# Substitutions in a minibinder against an LmbE family protein

The target is an LmbE family protein from Bacillales.

Target sequence: MEEKRKIVAVFAHPDDETFICGGTLAHYAKQGVHITLICATKGEMGRRMGNPPFVNRETMPMLREQELIAACRELGILDLKFLEIRDKMVEFEDENILVQRIFSILDEVRPQVLLTFHEKLGGHPDHCAIGKAATLAFQKITSPKYKPSLYFIAFEEMLLEAGELGYTDKKIKVINVKDSLYEKMLASRAHRSQSELEAGLWQSDSEAIKSIRKQEYFLCDEKIDKSEKDSLFT

Starting binder: LEEIVKALDNAKSLEEFVYAFSKLQRLYKANRKDPEIRRVMKEMAKRLKEKAEANGGNALSFRPMFPSADDVDADQ

Predicted complex (target, then binder):
Amino acid sequence: MEEKRKIVAVFAHPDDETFICGGTLAHYAKQGVHITLICATKGEMGRRMGNPPFVNRETMPMLREQELIAACRELGILDLKFLEIRDKMVEFEDENILVQRIFSILDEVRPQVLLTFHEKLGGHPDHCAIGKAATLAFQKITSPKYKPSLYFIAFEEMLLEAGELGYTDKKIKVINVKDSLYEKMLASRAHRSQSELEAGLWQSDSEAIKSIRKQEYFLCDEKIDKSEKDSLFT
Amino acid sequence: LEEIVKALDNAKSLEEFVYAFSKLQRLYKANRKDPEIRRVMKEMAKRLKEKAEANGGNALSFRPMFPSADDVDADQ
């Protein structure tokens, strides 16, 4: 009986799953990998309200939830879970409770791959906080026969800073996403409230695809065998 | 601050610019009320967006990690 491959992605805001790593998620979804997305907030404090504005603070969480559901459909993410934490408040949550909520989902799903923010490279405080909580939840996995991998999302321009934290070439995976550029384009467009001002994305499909990066980067705390640099699964 | 601004002005690649920008971001997080740091942060966020666009892509990949100029205005 073949083992079903599973990814859990743990992020803070609607669109985090698309803009940096959406190509990778769609790439694996096409291969039958089951993807669960944990999104901590509904992005209700987002600063982009359309141009001209078509949403306000009271309607933003409903709109962004609808956008995320549409983006998940385009990427092939079949399981979406909200933690229902207010945007900008993830860093103030009780860490032990947050870790336990994430761990409970990991224990139920038992993915081979966990994706999240690195706690020092997330930029936004919510990214750092959810990344730390997901990392702590990952570290609570003690089963001797279940050995998942943890990766931190990255992009090419941050690799110098990542290198200062010890993420050198042997700790970086690079995923070719040429087969999923169309899905990433559609998911990026689904996040309309956040992407509508990016004119290149809203041109013809062929022009929009040219603006989408064909490689996506992931950091790993363990050294990577050369033969495994191009896959999140070993 | 002055060393960070010099590094940003002298950056010869987008990677070098992002490296210096992340240091500015950390300084900004520690000093959100400092008017000079806020002004520099806003200016450099605009430059980051421009550089990303000139490099044949779009700013969306940076958005999850780095504040925009509008984000700096909203933090007042």
């Amino acid at each position: 009986m073949e083992e079903k491959r599973k990814i859990v992605a743990v992020f803070a805001h609607p669109d985090d799953e698309t803009f940096i790593c959406g190509g990778t998620l769609a790439h694996y979804a096409k291969q039958g990998v089951h993807i669960t997305l944990i999104c901590a907030t509904k992005g209700e404090m987002g600063r982009r309200m359309g141009n001209p504005p078509f949403v306000n603070r009271e309607t933003m969480p409903m709109l962004r939830e609808q956008e995320l559901i549409a983006a998940c459909r385009e990427l092939g993410i079949l399981d979406l879970k909200f933690l229902e934490i207010r945007d900008k408040m993830v860093e103030f949550e009780d860490e032990n409770i947050l870790v336990q909520r994430i761990f409970s989902i990991l224990d139920e799903v038992r993915p081979q791959v966990l994706l999240t923010f690195h706690e020092k490279l997330g930029g936004h405080p919510d990214h750092c906080a959810i990344g730390k909580a997901a990392t702590l939840a990952f570290q609570k996995i003690t089963s001797p026969k279940y050995k998942p991998s943890l990766y931190f999302i990255a992009f090419e321009e941050m690799l110098l800073e990542a290198g200062e934290l010890g993420y050198t070439d042997k700790k970086i995976k690079v995923i070719n996403v040429k087969d999923s550029l169309y899905e990433k384009m559609l998911a990026s467009r689904a996040h309309r409230s956040q992407s509508e001002l990016e004119a290149g994305l809203w041109q013809s499909d062929s022009e929009a695809i040219k603006s989408i990066r064909k490689q996506e980067y992931f950091l790993c705390d363990e050294k990577i065998d050369k033969s495994e640099k191009d896959s999140l699964f070993t | 601050l002055e060393e960070i601004v010099k590094a940003l002005d002298n950056a010869k690649s987008l990677e070098e610019f992002v490296y210096a920008f992340s240091k500015l971001q950390r300084l900004y997080k520690a000093n959100r009320k400092d008017p000079e740091i806020r002004r520099v942060m806003k200016e450099m966020a605009k430059r980051l967006k421009e550089k990303a666009e000139a490099n044949g892509g779009n700013a969306l990949s940076f958005r999850p990690m780095f504040p925009s100029a509008d984000d700096v205005d909203a933090d007042q």

Every structure and change in binding described here is predicted, not measured.

## Glutamate in place of Arg63

The binder's loop residue Arg63 hydrogen-bonds to target Gln194 and lies against the similarly charged Arg48. Should glutamate here go into affinity maturation?

Result: No; it is predicted to undermine binding severely, so the starting binder remains the parent, the design on which substitutions are made. No reliable pose emerges, but arginine's contacts may outweigh any charge repulsion.

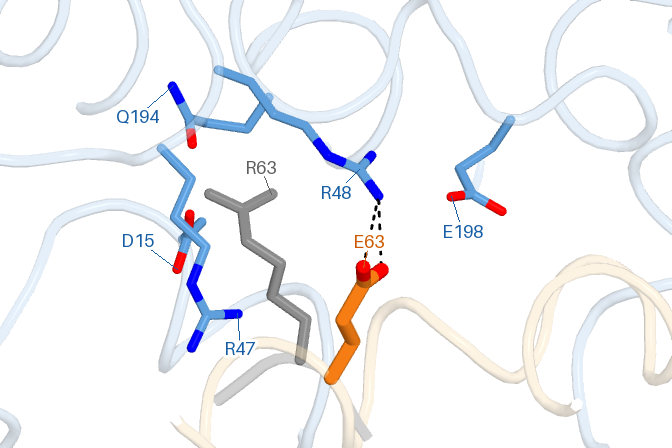
Glutamate (orange) in place of Arg63 (gray), with target residues in blue, including Arg48 and Gln194. Only one of the repeated predictions is pictured each time, with dashes for its possible hydrogen bonds; the description keeps to bonds found in a majority of the models.

## Histidine in place of Tyr19

Tyr19, on binder helix 2, touches target Leu160 and Glu161 and hydrogen-bonds to Glu164. What is the effect of histidine?

Result: Neutral, by prediction, and the parent stays. Histidine keeps the same contacts, suggesting that either polar ring serves.

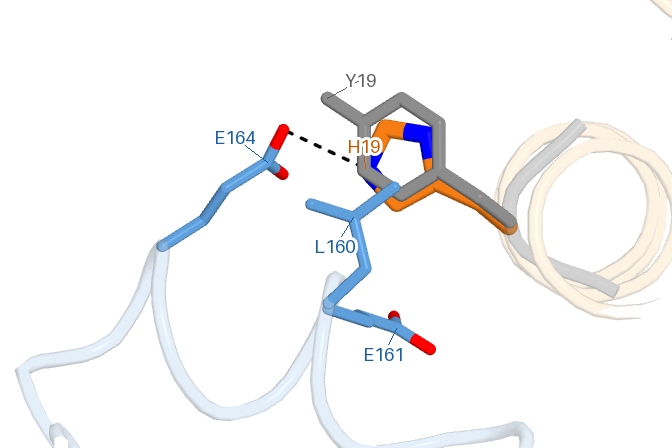
Histidine in place of Tyr19, with target Leu160, Glu161 and Glu164.

## Asparagine in place of Asp71

Asp71, on binder helix 4, rests against target Arg47. What does asparagine do to affinity?

Result: It sharply reduces predicted affinity and is dropped. The pose is uncertain, but asparagine is a neutral near-copy of aspartate, so negative charge near Arg47 probably matters.

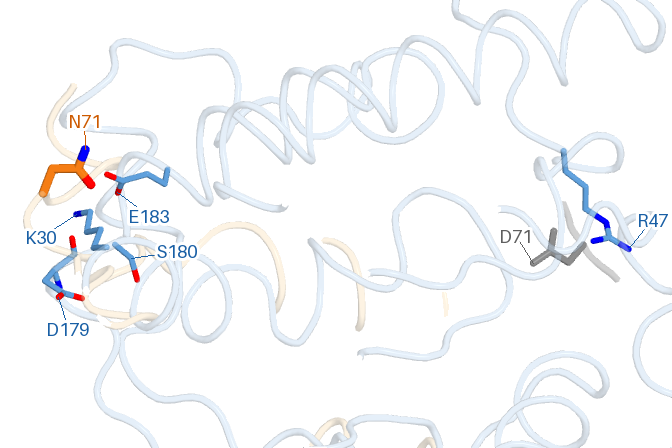
Asparagine in place of Asp71, overlaid on the parent's pose, with target residues including Arg47.

## Valine in place of Phe66

Phe66, in the binder's loop, leans on target Phe155. Does valine damage the interface?

Result: Yes, binding is expected to suffer, and the parent stands. The design cannot be placed reliably; valine may be too short to replace a contact between aromatic rings.

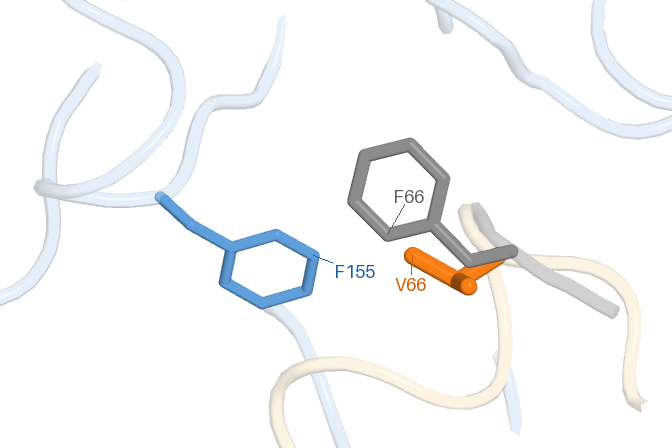
Valine in place of Phe66, with target Phe155.

## Tyrosine in place of Asp71

This design puts a bulky ring where binder Asp71 meets target Arg47. Does it help, hurt or make no difference?

Result: It hurts predicted binding greatly and is set aside. With no dependable pose, lost charge is the simplest guess that covers both tyrosine and asparagine.

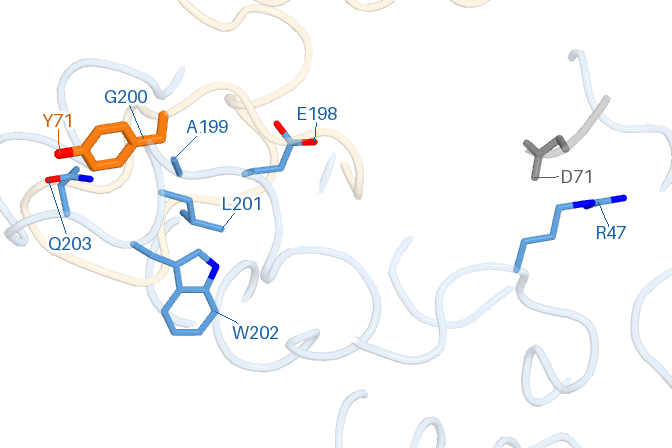
Tyrosine in place of Asp71, overlaid on the parent's pose, with target residues including Arg47 and Trp202.

## Arginine in place of Lys29, leucine in place of Asp71

Lys29, on binder helix 2, hydrogen-bonds to the backbone of target Gly123, while binder Asp71 touches target Arg47. Should this pair go forward?

Result: No; modelled binding falls steeply, and the pose is unresolved. Losing aspartate again is a plausible cause, though this design cannot separate the substitutions.

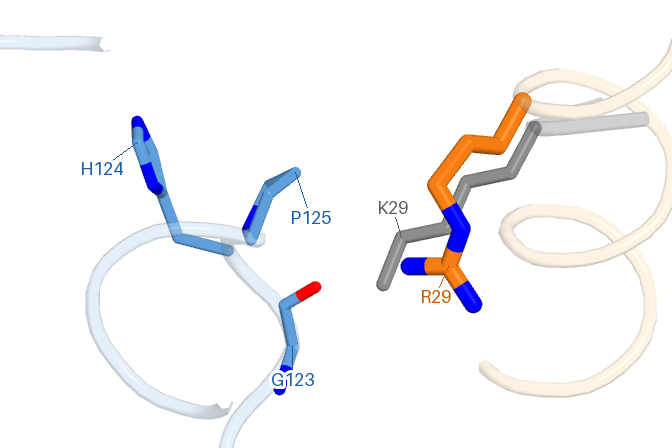
Arginine in place of Lys29, overlaid on the parent's pose, with target Gly123, His124 and Pro125.

## Leucine in place of Phe66

Leucine keeps a sizeable hydrophobic group where binder Phe66 meets target Phe155. What is its effect?

Result: Negative for predicted binding, so Phe66 stays. No clear pose results, but the losses with both valine and leucine suggest a preference for the ring.

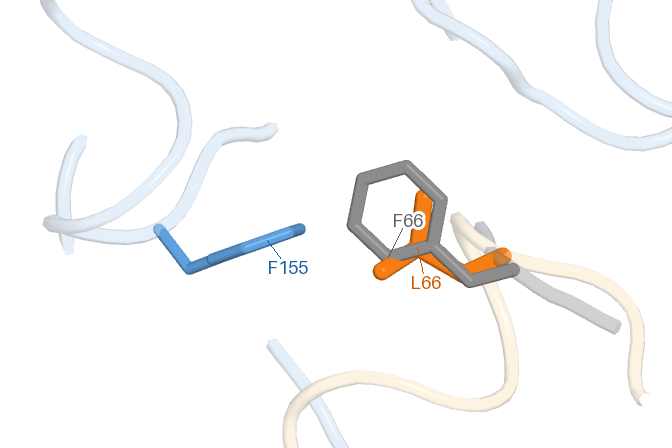
Leucine in place of Phe66, with target Phe155.

## Tyrosine in place of Leu14, glutamate in place of Ala74

Leu14, on binder helix 2, contacts target Glu157; Ala74, on helix 4, contacts target Arg47. What do these substitutions do to affinity?

Result: They lower computed affinity and are not kept. Either larger side chain might crowd the interface, but there is no trustworthy pose to show it.

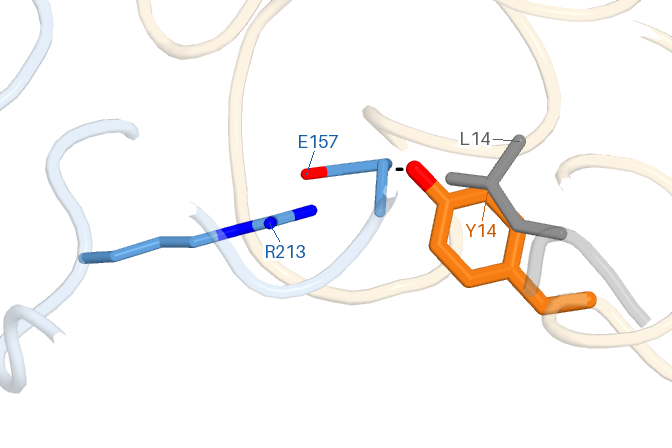
Tyrosine in place of Leu14, with target Glu157 and Arg213.

## Methionine in place of Glu15, serine in place of Arg63

Glu15, on binder helix 2, touches target Glu157 and hydrogen-bonds to the backbone of Leu160; binder Arg63 bonds to target Gln194. Does this pair harm the interface?

Result: Yes, predicted binding suffers badly, and the parent stands. The pose is uncertain, and lost hydrogen bonds at either site could be responsible.

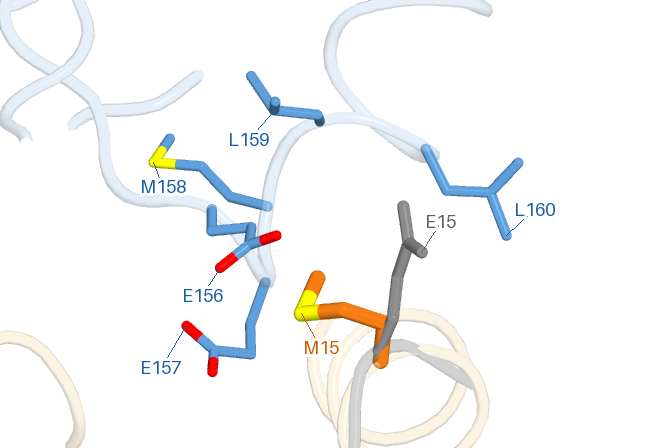
Methionine in place of Glu15, overlaid on the parent's pose, with target Glu156 through Leu160.

## Tyrosine in place of Gly57, asparagine in place of Met65

In the binder's loop, Gly57 grazes target Ser211, and Met65 nestles among target Ile20, Phe117, Ile153, Phe155 and Met158. Is the pair helpful, harmful or neutral?

Result: Harmful to modelled binding, so it is dropped. A polar amide probably suits this hydrophobic pocket poorly, though the pose is unreliable and tyrosine may contribute.

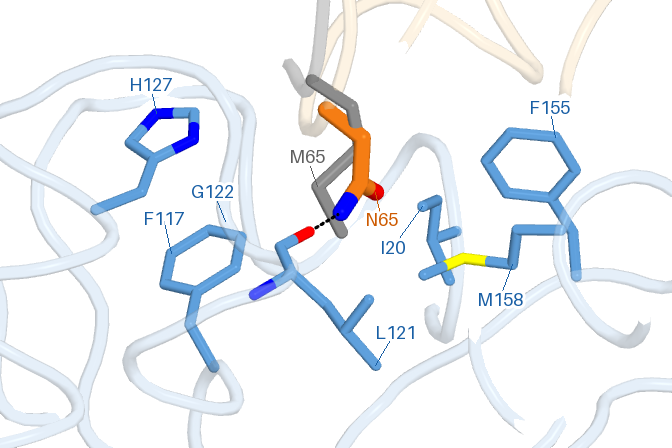
Asparagine in place of Met65, with target residues including Ile20, Phe117 and Phe155.

## Leucine in place of Gly57, phenylalanine in place of Ser61

Binder Gly57 hardly reaches target Ser211, while Ser61, in the same loop, hydrogen-bonds to the backbone of target Phe19. Should these substitutions go forward?

Result: Yes; they are predicted to boost binding, and this design becomes the parent. Leu57 meets target Arg213, and Phe61 lies against target Phe19, Lys184, Ser188 and Ile212. Binder Asn58 also gains a backbone hydrogen bond with target Ser211. Added packing from either substitution could explain the gain.

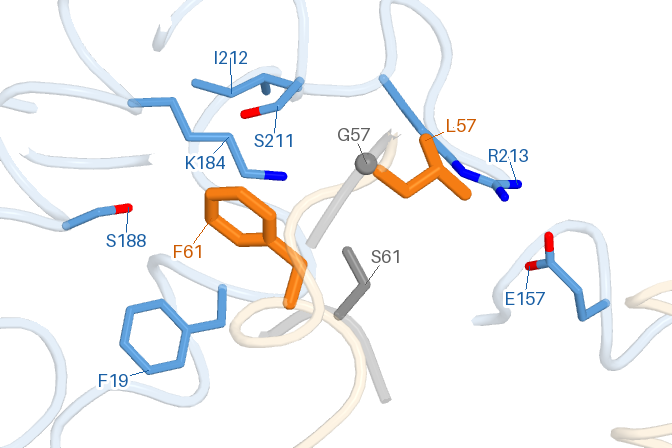
Leucine in place of Gly57 and phenylalanine in place of Ser61, with target residues including Phe19, Ile212 and Arg213.

## Arginine in place of Lys29

In this parent, binder Lys29 rests on target Pro125. What is the effect of arginine alone?

Result: Positive for predicted binding, making this the parent. Arg29 touches target Pro125 and Gly123 and hydrogen-bonds to the latter's backbone, which its broad guanidinium group may reach more easily. The earlier loss with arginine here therefore probably came from replacing Asp71.

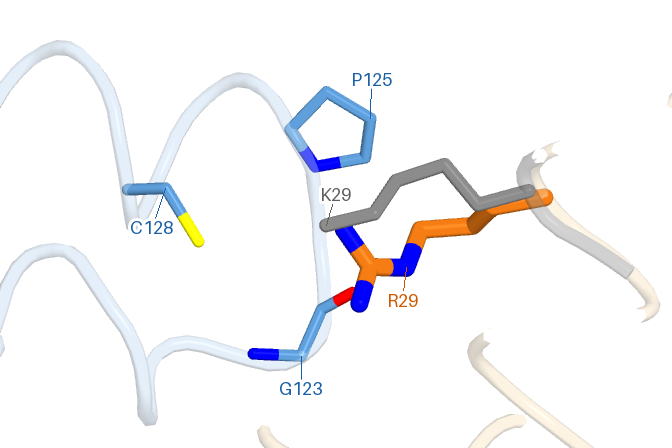
Arginine in place of Lys29, with target Gly123, Pro125 and Cys128.

## Threonine in place of Asn58, valine in place of Phe62

In the binder's loop, Asn58 pairs backbone to backbone with target Ser211, and Phe62 presses on target Glu157. What happens to affinity with both replaced?

Result: Expected affinity drops sharply, and the parent stays. Thr58 loses the hydrogen bond, and Val62 only brushes target Phe155. Either loss could loosen the loop.

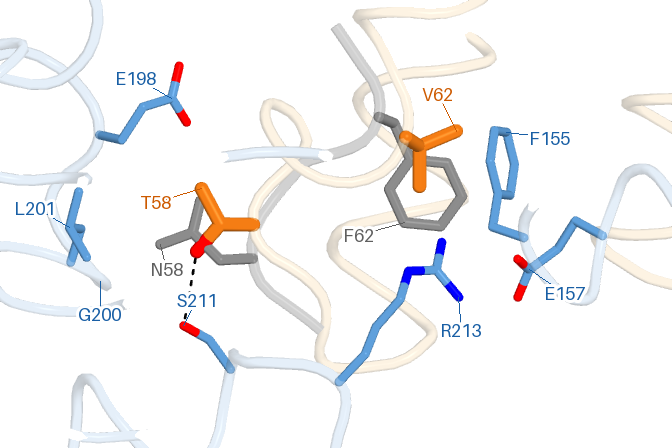
Threonine in place of Asn58 and valine in place of Phe62, with target residues including Phe155, Glu157 and Ser211.

## Threonine in place of Leu60, tyrosine in place of Met65

The binder's loop residue Leu60 contacts target Phe19, Ser195 and Glu198, while binder Met65 occupies the hydrophobic pocket. Do these substitutions damage the interface?

Result: Yes, binding is predicted to suffer, so neither is kept. Thr60 loses target Ser195, and Tyr65 trades target Ile153 for Ile20. Reduced packing or a rigid ring's poorer fit may be the cause.

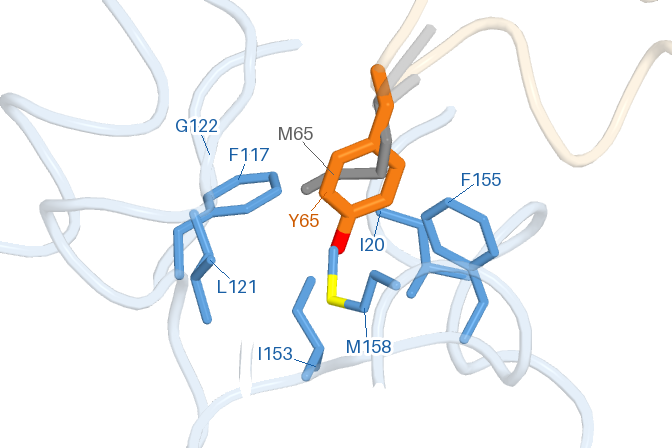
Tyrosine in place of Met65, with target residues including Ile20, Phe117 and Ile153.

## Threonine in place of Gly56

Gly56, in the binder's loop, skims target Lys210 and Ser211. Does threonine help, hurt or change nothing?

Result: It hurts computed binding greatly, and glycine stays. Threonine makes the same faint contacts, which leave the size of the loss unexplained. The loop may need a backbone shape that favors glycine.

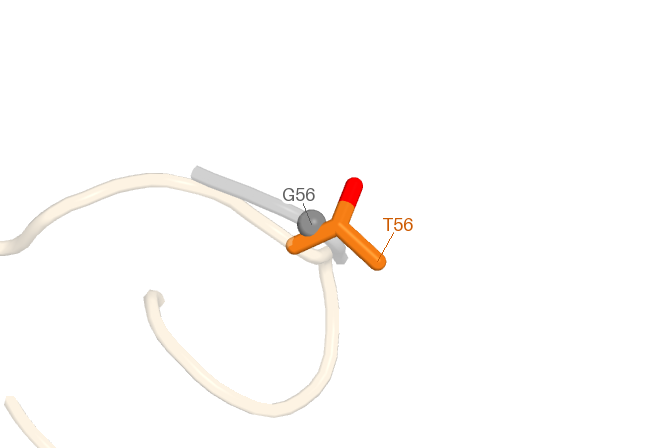
Threonine in place of Gly56, with no target residue near enough to draw.

## Serine in place of Phe61

Binder Phe61 touches target Phe19, Lys184, Ser188 and Ile212. Should a return to serine go forward?

Result: Yes; it is predicted to strengthen binding and is kept. Ser61 hydrogen-bonds through its backbone to target Arg213, while binder Arg26 and Asn58 gain bonds to the backbones of target Lys120 and Ser211, respectively. A small residue may let the loop settle better. This suggests that Leu57 drove the earlier paired gain, though it is never tested alone.

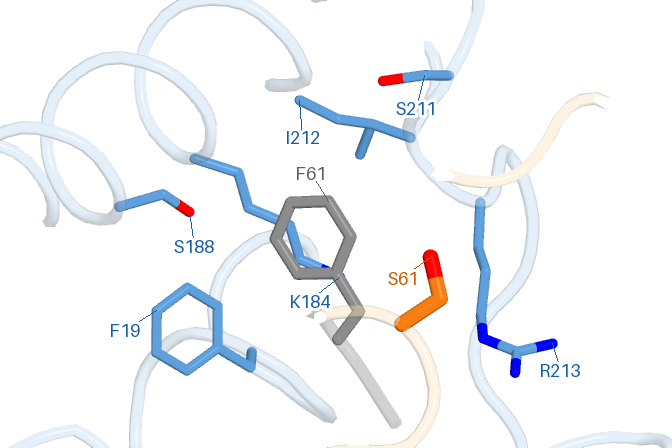
Serine in place of Phe61, with target residues including Phe19, Ser211 and Arg213.

## What this target wants from a binder

The best design carries arginine in place of Lys29 and leucine in place of Gly57, and is predicted to bind far better than the start, with a confidently modelled interface.

Final binder: LEEIVKALDNAKSLEEFVYAFSKLQRLYRANRKDPEIRRVMKEMAKRLKEKAEANGLNALSFRPMFPSADDVDADQ

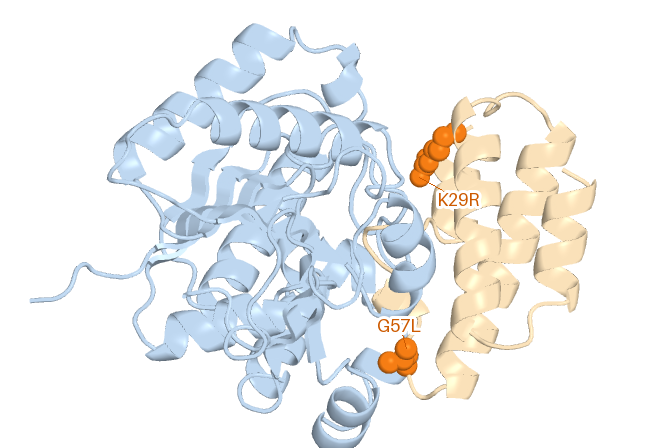
The final complex, with the target pale blue, the binder pale orange and side chains that differ from the start as orange spheres.

The predictions favor a binder loop with hydrophobic anchors: methionine at 65 in the pocket around target Phe117, an aromatic ring at 66 against target Phe155, and leucine at 57 against target Arg213. Binder Leu60, Phe62 and the hydrogen-bonding Asn58 also seem worth keeping, although, like Met65, they are changed only in pairs. The loop does best with glycine at 56, serine rather than phenylalanine at 61, and arginine at 63, which in the final model bonds to target Gln194 and forms a salt bridge with Asp15.

On the binder's helices, the predictions favor arginine at 29 beside target His124 and Pro125, and accept tyrosine or histidine at 19. They also favor aspartate at 71, even though its contact with target Arg47 is absent from the final model.

The clearest changes to avoid, by these predictions, are removing the charge of binder Asp71, reversing that of Arg63, putting threonine in place of Gly56 and giving up the ring of Phe66.